The starting design is a nanobody that sits across helices and loops of a PIN domain-containing protein from Alphaproteobacteria.

Target: MRLLLDTHALLWWLNDDEKLGNHARGLIGDPENDVLVSAVSLWEITVKLRIGKLDADIGEILAVLPDQGFDRLDITDAHLVALTALPLHHRDPFDHLLMAQAVAEGAHFVSQDQNVALYGIPFVTCSDPVVS

Starting binder: QLQLVESGGGLVQAGGSLRLSCTASGFTNAMGWFRQGPGKEREFVASISRRGRFIYYADSVKGRFTISRDNAKNTLYLQMNSLKSEDTAVYYCAAPDEISFPLRLSAPFVSYWGKGTRVTVSS

Predicted complex (target, then binder):
């Protein structure tokens, strides 16, 4: 399957964070799956660094990305057209463009944001499902 | 808020071993060990990611020290083997806050420090 990581899913993967549960980690680490990392996520990281909402070393992140087996995804005109058709259920422009890219690329969106479910797109939650 | 408490320091002869522990009062992502020798600045020793997938050592301790953690006990460990006099220092447990995403836990990313435990290596 194809997976597009939201910005925190990427950071949690790179930092071995437990907020990325066993199911999501299993999918991201499976060599049968194509994992996409968008320029939008790198842009979001740099914006949040500049305004003090996130603390990371963007140079180290860029240096380790090639070793992860991820495909880099630029922003295309098709992604921007897909964005115009996306509903507005929350106010996060980074998430909006990432979801539009996921739809345009035929990818599941990997995110913990509860608002993603409102968009009706294929997605994977970062945390493990509750066993019932 | 988050509290880190080190233990296991003491006096040991060169060539000997010690195991340091650090108990966290709550959830931690990455954790690490730093040390400050007499008249020196605090330096990085080792760090470990939450699930142990990424482990980093300072060159001066690589091959002699092993970092590990037990998340069920909220405890970080440092196994120190083949100790040398230059390993004499106060050893500090360290953790970032939840908005920090260091790959290696370097000093600028540390938000919480323990009080330290003293290790003395005699010749």
């Amino acid at each position: 399957m194809r997976l597009l990581l939201d910005t925190h899913a990427l950071l949690w993967w790179l930092n071995d964070d437990e907020k990325l549960g066993n199911h999501a980690r299993g999918l991201i680490g499976d060599p049968e799956n194509d994992v996409l990392v968008s320029a939008v996520s790198l842009w979001e990281i740099t914006v949040k660094l500049r305004i003090g909402k996130l603390d990371a070393d963007i140079g180290e992140i860029l240096a380790v990305l090639p070793d992860q087996g991820f495909d880099r995804l630029d922003i295309t005109d098709a992604h921007l057209v897909a964005l115009t058709a996306l509903p507005l259920h929350h106010r996060d422009p980074f998430d909006h463009l990432l979801m539009a890219q996921a739809v345009a690329e035929g990818a599941h969106f990997v995110s913990q944001d509860q608002n993603v479910a409102l968009y009706g797109i294929p997605f994977v939650t970062c945390s493990d499902p509750v066993v019932s | 808020q988050l509290q880190l408490v080190e233990s296991g320091g003491g006096l040991v002869q060169a060539g000997g071993s010690l195991r340091l522990s650090c108990t966290a009062s709550g959830f931690t992502n990455a954790m690490g060990w730093f040390r400050q020798g007499p008249g020196k600045e605090r330096e990085f020793v080792a760090s470990i990611s939450r699930r142990g997938r990424f482990i980093y050592y300072a060159d001066s301790v690589k091959g002699r020290f092993t970092i590990s953690r037990d998340n069920a006990k909220n405890t970080l460990y440092l196994q120190m083997n083949s100790l040398k006099s230059e390993d004499t220092a106060v050893y500090y447990c360290a953790a970032p806050d939840e908005i920090s995403f260091p790959l290696r836990l370097s000093a600028p990313f540390v938000s919480y420090w323990g009080k330290g435990t003293r290790v003395t290596v005699s010749s």

Every structure and outcome here is a computed prediction, and nothing is measured. Numbering runs sequentially along each chain, with no antibody scheme.

Binder residues Ser49 to Phe54 gather around the target's acidic loop, Asp16 to Glu18. The binder's Ile99, Ser100, Phe101 and Phe109 meet another loop at target Asp55, while its Leu103 rests against the helices. This design is the current lead until a variant beats it.

Q: Suppose we keep only variants that improve predicted binding. Does phenylalanine 54 to leucine, with serine 100 to isoleucine, qualify?

A: It doesn't; predicted binding goes down. Binder Phe54 lies against target Asp16, and binder Ser100 hydrogen-bonds to target Asp55. Isoleucine has no hydroxyl for that bond, a plausible cost, though the variant cannot be placed reliably.

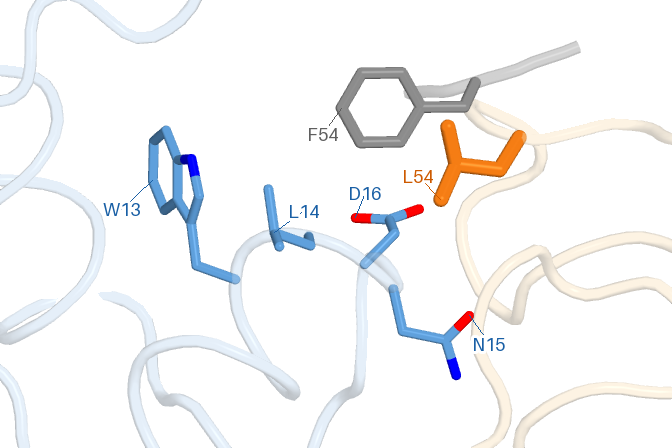
Phenylalanine 54 to leucine near target Trp13 to Asp16, with the old side chain gray, the new one orange and target residues blue. Dashes in these pictures mark polar contacts in a single prediction; the text follows the consensus of the predictions, so the two can differ.

Q: If the binder carried serine 49 to glycine and proline 102 to alanine, would binding get stronger?

A: No, it is predicted to weaken sharply. Glycine cannot keep Ser49's side-chain hydrogen bond to target Asp16. Binder Pro102 only grazes target Asn15, but its ring may stiffen the loop. Both swaps could loosen the binder, whose new position is uncertain.

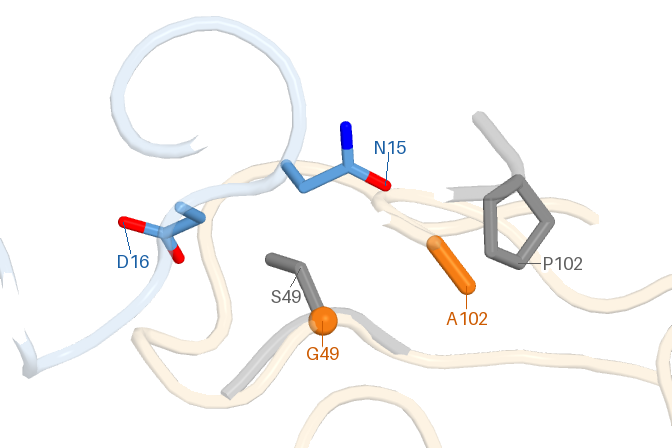
Serine 49 to glycine and proline 102 to alanine, overlaid on the earlier pose beside target Asn15 and Asp16.

Q: Does isoleucine 99 to valine, with serine 100 to threonine, give better affinity than the current lead has?

A: No, poorer predicted affinity. Both original residues hydrogen-bond to target Asp55, Ile99 through its backbone. The swaps look mild, but threonine's extra methyl might crowd this pairing. No dependable structure is available to check that.

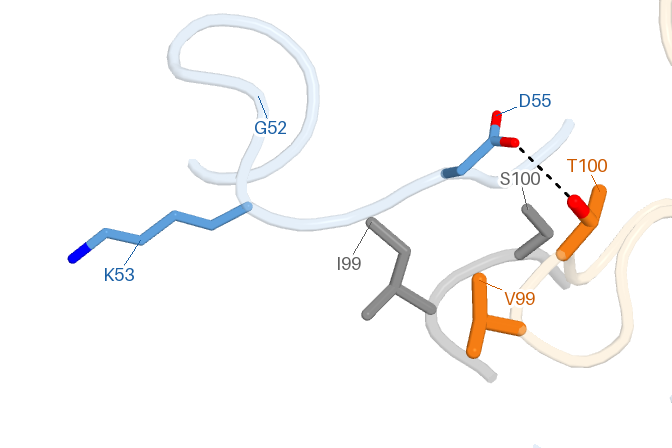
Isoleucine 99 to valine and serine 100 to threonine near target Gly52, Lys53 and Asp55.

Q: Would alanine 30 to lysine, with leucine 103 to isoleucine, be a gain or a loss?

A: A predicted gain, and this becomes the current lead. Binder Ala30 has no steady partner, whereas the longer lysine hydrogen-bonds to target Asn15. Binder Ile103 keeps leucine's contacts with target Leu14, Glu60 and Val64 and adds Ile61, suggesting a closer fit to the helices. The binder's Arg104 gains a backbone bond to target Glu60, while its Arg51 loses a bond to target Asn22. Either swap could be responsible.

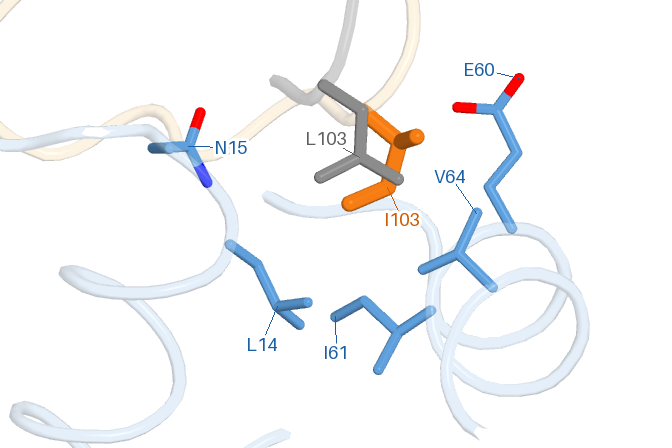
Leucine 103 to isoleucine among target Leu14, Glu60, Ile61 and Val64.

Q: Does serine 100 to aspartate, with isoleucine 103 to leucine, qualify as an improvement?

A: It doesn't; predicted binding falls steeply, with no clear placement. Aspartate puts a negative charge where serine bonds to target Asp55, so repulsion is likely. Leucine may also fit the helices less well.

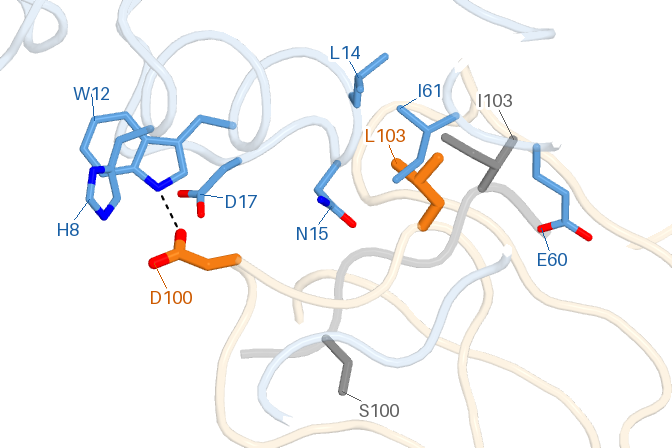
Serine 100 to aspartate and isoleucine 103 to leucine, with target Trp12, Leu14, Glu60 and Ile61.

Q: With serine 49 to lysine and proline 108 to asparagine, would binding get stronger?

A: No, it is expected to weaken. Lysine's charge suits target Asp16, but its length may not suit the space serine fills. Binder Pro108 only brushes target Asp55, though it could help shape its own loop. The new contacts are unresolved.

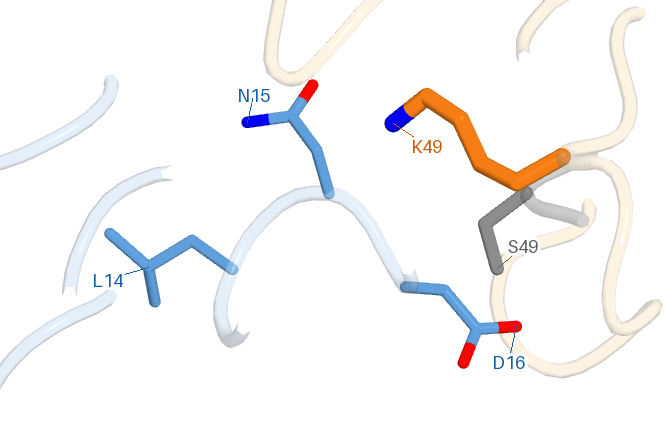
Serine 49 to lysine beside target Leu14, Asn15 and Asp16.

Q: Does phenylalanine 54 to tryptophan, with serine 100 to leucine, improve affinity?

A: No, computed affinity is far poorer. In the current lead, Phe54 lies against target Leu14 and Gln68, where tryptophan may be too bulky. Leucine cannot make serine's hydrogen bond to target Asp55. Without a trustworthy pose, both explanations stay tentative.

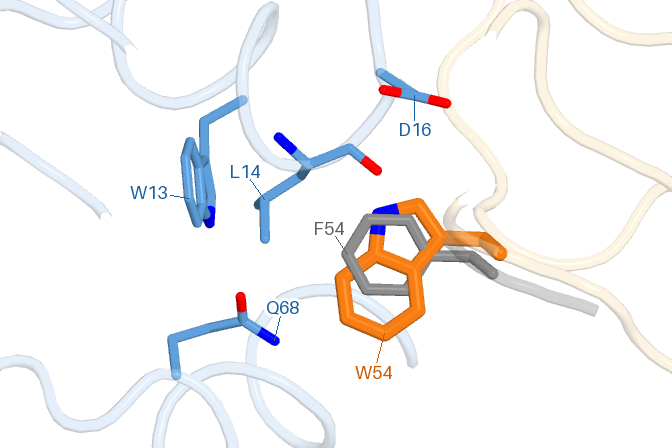
Phenylalanine 54 to tryptophan near target Trp13, Leu14, Asp16 and Gln68.

Q: Is arginine 51 to asparagine, with phenylalanine 101 to methionine, a gain or a loss?

A: A predicted loss. Binder Asn51 avoids arginine's close approach to the positive target Arg25 and adds a hydrogen bond to target Asp16. Binder Met101 retains target Leu11, Asn15 and Leu54 but loses Trp12. Giving up the aromatic ring may outweigh the new contacts.

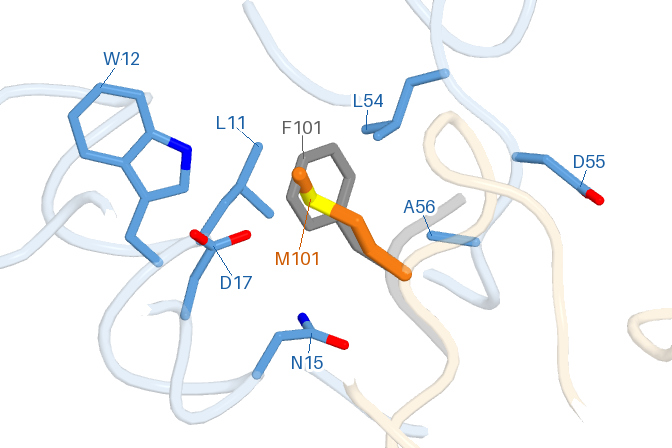
Phenylalanine 101 to methionine among target Leu11, Trp12, Asn15 and Leu54.

Q: Does arginine 51 to leucine, with phenylalanine 54 to glutamate, earn a place?

A: It doesn't; predicted binding is flat, so the current lead stays. Binder Leu51 touches target Asp16 and Glu18, removing the like-charge pairing with target Arg25. Binder Glu54 gives up target Leu14 and Gln68, while binder Arg53 trades target Trp13 and Gln68 for a salt bridge to Asp16. Gains and losses may cancel.

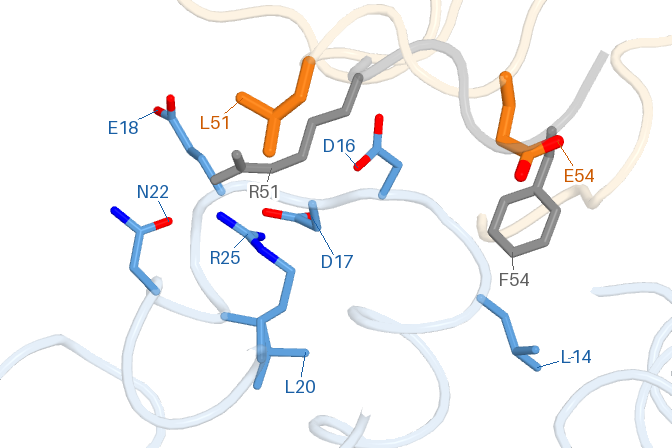
Arginine 51 to leucine and phenylalanine 54 to glutamate near target Leu14, Asp16, Glu18 and Arg25.

Q: If the binder carried arginine 53 to histidine and phenylalanine 109 to tyrosine, would it hold more tightly?

A: No, modelled binding weakens. Binder Tyr109 adds hydrogen bonds to the backbone of target Ala56 and Asp57. However, binder His53 holds only target Asp16, whereas arginine also reaches Trp13 and Gln68. The lost reach may matter more.

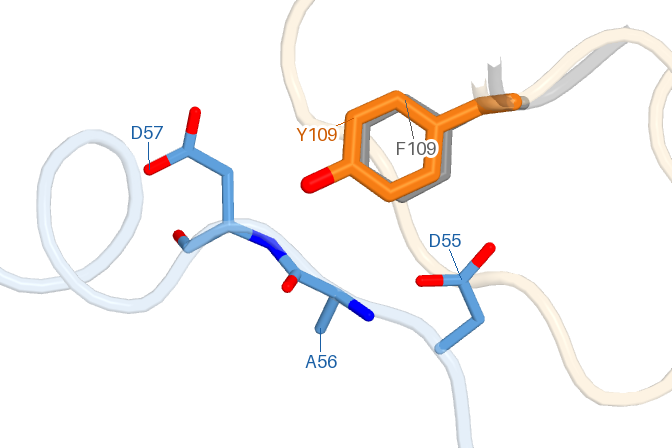
Phenylalanine 109 to tyrosine beside target Asp55, Ala56 and Asp57.

Q: Does serine 49 to arginine, with proline 102 to tyrosine, give better affinity?

A: No, poorer predicted affinity. Binder Arg49 bonds to target Asn15, and binder Tyr102 lies along target Asp55 to Asp57. Yet binder positions 49, 52 and 53 all lose hydrogen bonds to target Asp16, suggesting that added bulk disturbs the grip there.

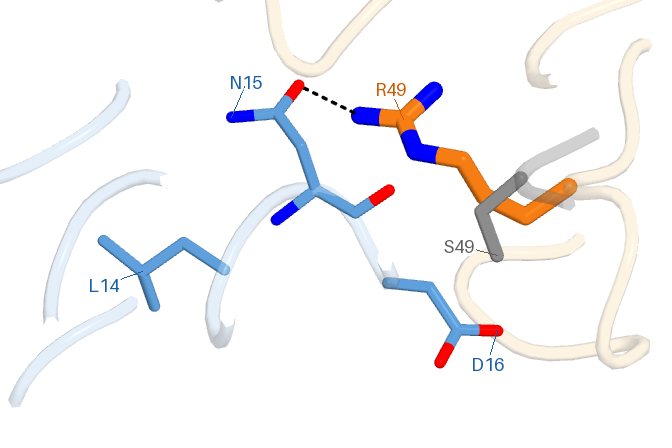
Serine 49 to arginine beside target Leu14, Asn15 and Asp16.

Q: Would isoleucine 99 to glycine, with phenylalanine 101 to tyrosine, be a gain or a loss?

A: A computed gain, and both swaps join the current lead. Binder Tyr101 keeps the ring's contacts and adds a hydrogen bond to target Trp12. Binder Gly99 loses the backbone bond to target Asp55, but neighbouring Ser100 settles against that aspartate. The hydroxyl, a more flexible loop, or both may help.

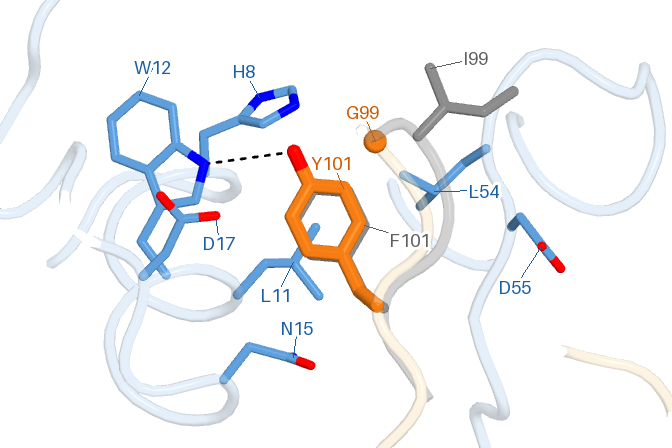
Isoleucine 99 to glycine and phenylalanine 101 to tyrosine, with target Leu11, Trp12, Leu54 and Asp55.

Q: Does arginine 53 to leucine, with tyrosine 101 to asparagine, qualify for keeping?

A: It doesn't; predicted binding drops a long way, and the pose is uncertain. Leucine cannot form arginine's salt bridge to target Asp16. Small, polar asparagine probably cannot replace a ring lying against target Leu11, Trp12 and Leu54.

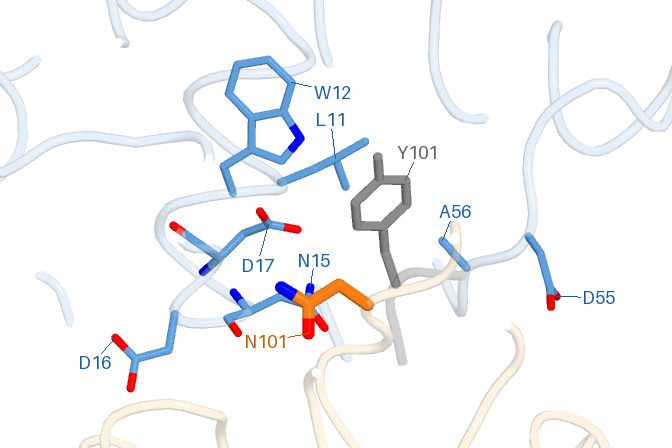
Tyrosine 101 to asparagine, overlaid on the earlier pose near target Leu11, Trp12, Asn15 and Asp55.

Q: With arginine 51 to serine and isoleucine 103 to leucine, would binding strengthen?

A: No, it is predicted to weaken. Binder Ser51 and Arg50 gain bonds to target Asp16, though binder Arg53 loses its backbone bond there and position 51 leaves target Arg25. Binder Leu103 touches the same residues as isoleucine. These contacts do not clearly explain the decline.

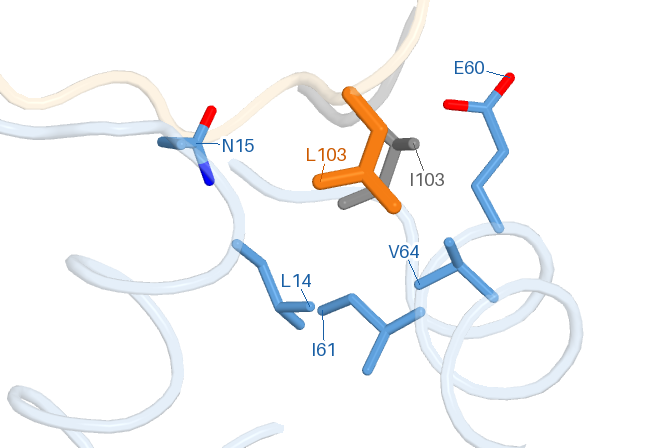
Isoleucine 103 to leucine among target Leu14, Glu60, Ile61 and Val64.

Q: Does tyrosine 56 to phenylalanine, with tyrosine 101 to phenylalanine, beat the current lead's affinity?

A: No, predicted affinity is about equal, and neither swap is kept. Binder position 56 skims target Val64 either way. Binder Phe101 preserves the packing without the hydrogen bond to target Trp12, suggesting that the ring matters more than its hydroxyl.

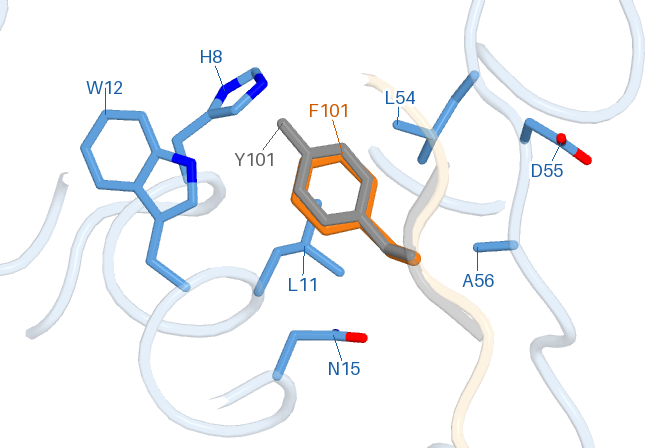
Tyrosine 101 to phenylalanine among target Leu11, Trp12, Asn15 and Leu54.

Q: Is glycine 52 to histidine a gain or a loss?

A: A predicted gain, owed to this swap alone, which enters the current lead. Like glycine, histidine makes only glancing contact with target Asp16. Binder Asn29 now rests against target Asp17, but it does so in unimproved variants too, so the cause remains unclear.

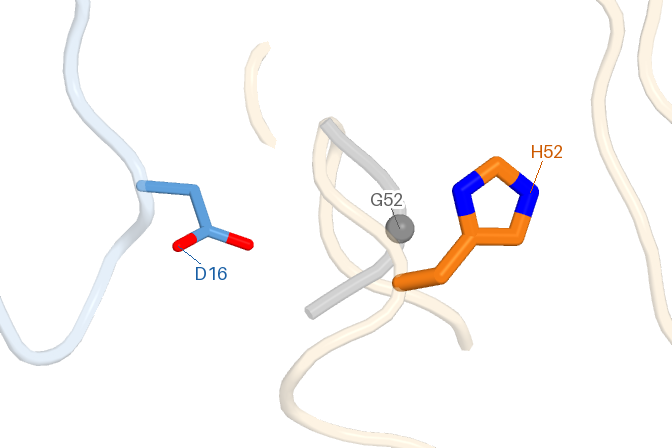
Glycine 52 to histidine beside target Asp16.

Q: Does aspartate 97 to glycine make the cut?

A: It doesn't; computed binding is flat. Neither residue has a lasting target contact. Binder Gly99 gains a backbone bond to target Asp55, while binder Ser100 and Tyr101 lose packing against target Asp55 and Trp12 respectively, perhaps an even trade.

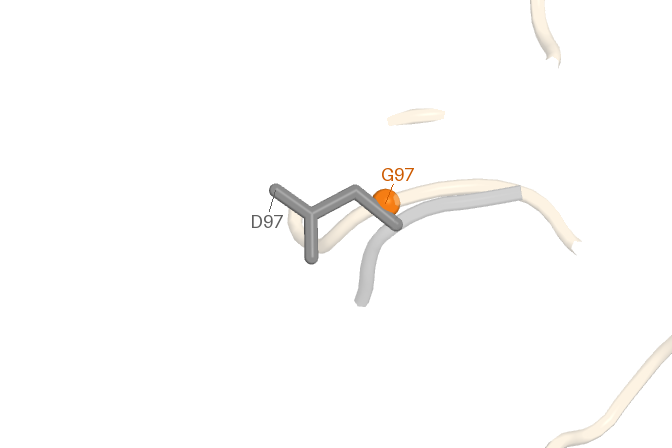
Aspartate 97 to glycine, with no target residue close enough to draw.

Q: If the binder carried histidine 52 to alanine and tyrosine 101 to tryptophan, would binding get stronger?

A: No, it is expected to weaken, and the current lead stands. Binder Trp101 extends to target Asp17 but loses the hydrogen bond to target Trp12, while binder Ala52 still only brushes target Asp16. The larger ring may fit less well, or the histidine may be missed.

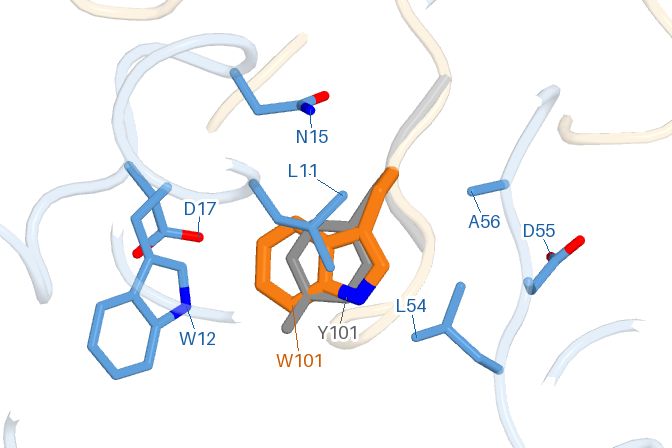
Tyrosine 101 to tryptophan among target Leu11, Trp12, Asp17 and Leu54.

The best design overall carries alanine 30 to lysine, glycine 52 to histidine, isoleucine 99 to glycine, phenylalanine 101 to tyrosine and leucine 103 to isoleucine. It is predicted to bind far better than the start, with a confidently modelled interface.

Final binder: QLQLVESGGGLVQAGGSLRLSCTASGFTNKMGWFRQGPGKEREFVASISRRHRFIYYADSVKGRFTISRDNAKNTLYLQMNSLKSEDTAVYYCAAPDEGSYPIRLSAPFVSYWGKGTRVTVSS

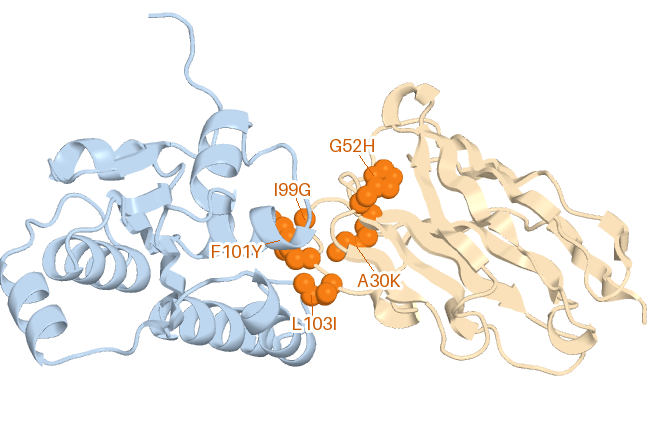
The whole final complex, with the target pale blue, the binder pale orange and side chains that differ from the start as orange spheres.

What, then, does this target want? Around its Asn15 and Asp16, the predictions favor hydrogen-bond donors of suitable length: a small serine at binder position 49, a lysine at 30, and an arginine at 53 that also reaches target Trp13. Histidine is favored over glycine at binder position 52, for reasons the contacts leave open.

Across the rest of the site, they favor binder Ser100 bonding to target Asp55, with glycine acceptable beside it. Binder position 101 does best with tyrosine or phenylalanine against target Leu11, Trp12 and Leu54. Binder Ile103 suits the largely hydrophobic helical patch, and binder Phe109 covers target Asp55 to Asp57.

The predictions disfavor variants with long side chains or glycine at binder position 49, shorter ones at 53, acidic or bulkier ones at 100, nonaromatic or oversized ones at 101, or replacements for the prolines at 102 and 108. These cautions come from paired swaps, so each is an inference. Extra contacts alone do not ensure better predicted binding, especially when the hold on target Asp16 or Trp12 is given up in exchange.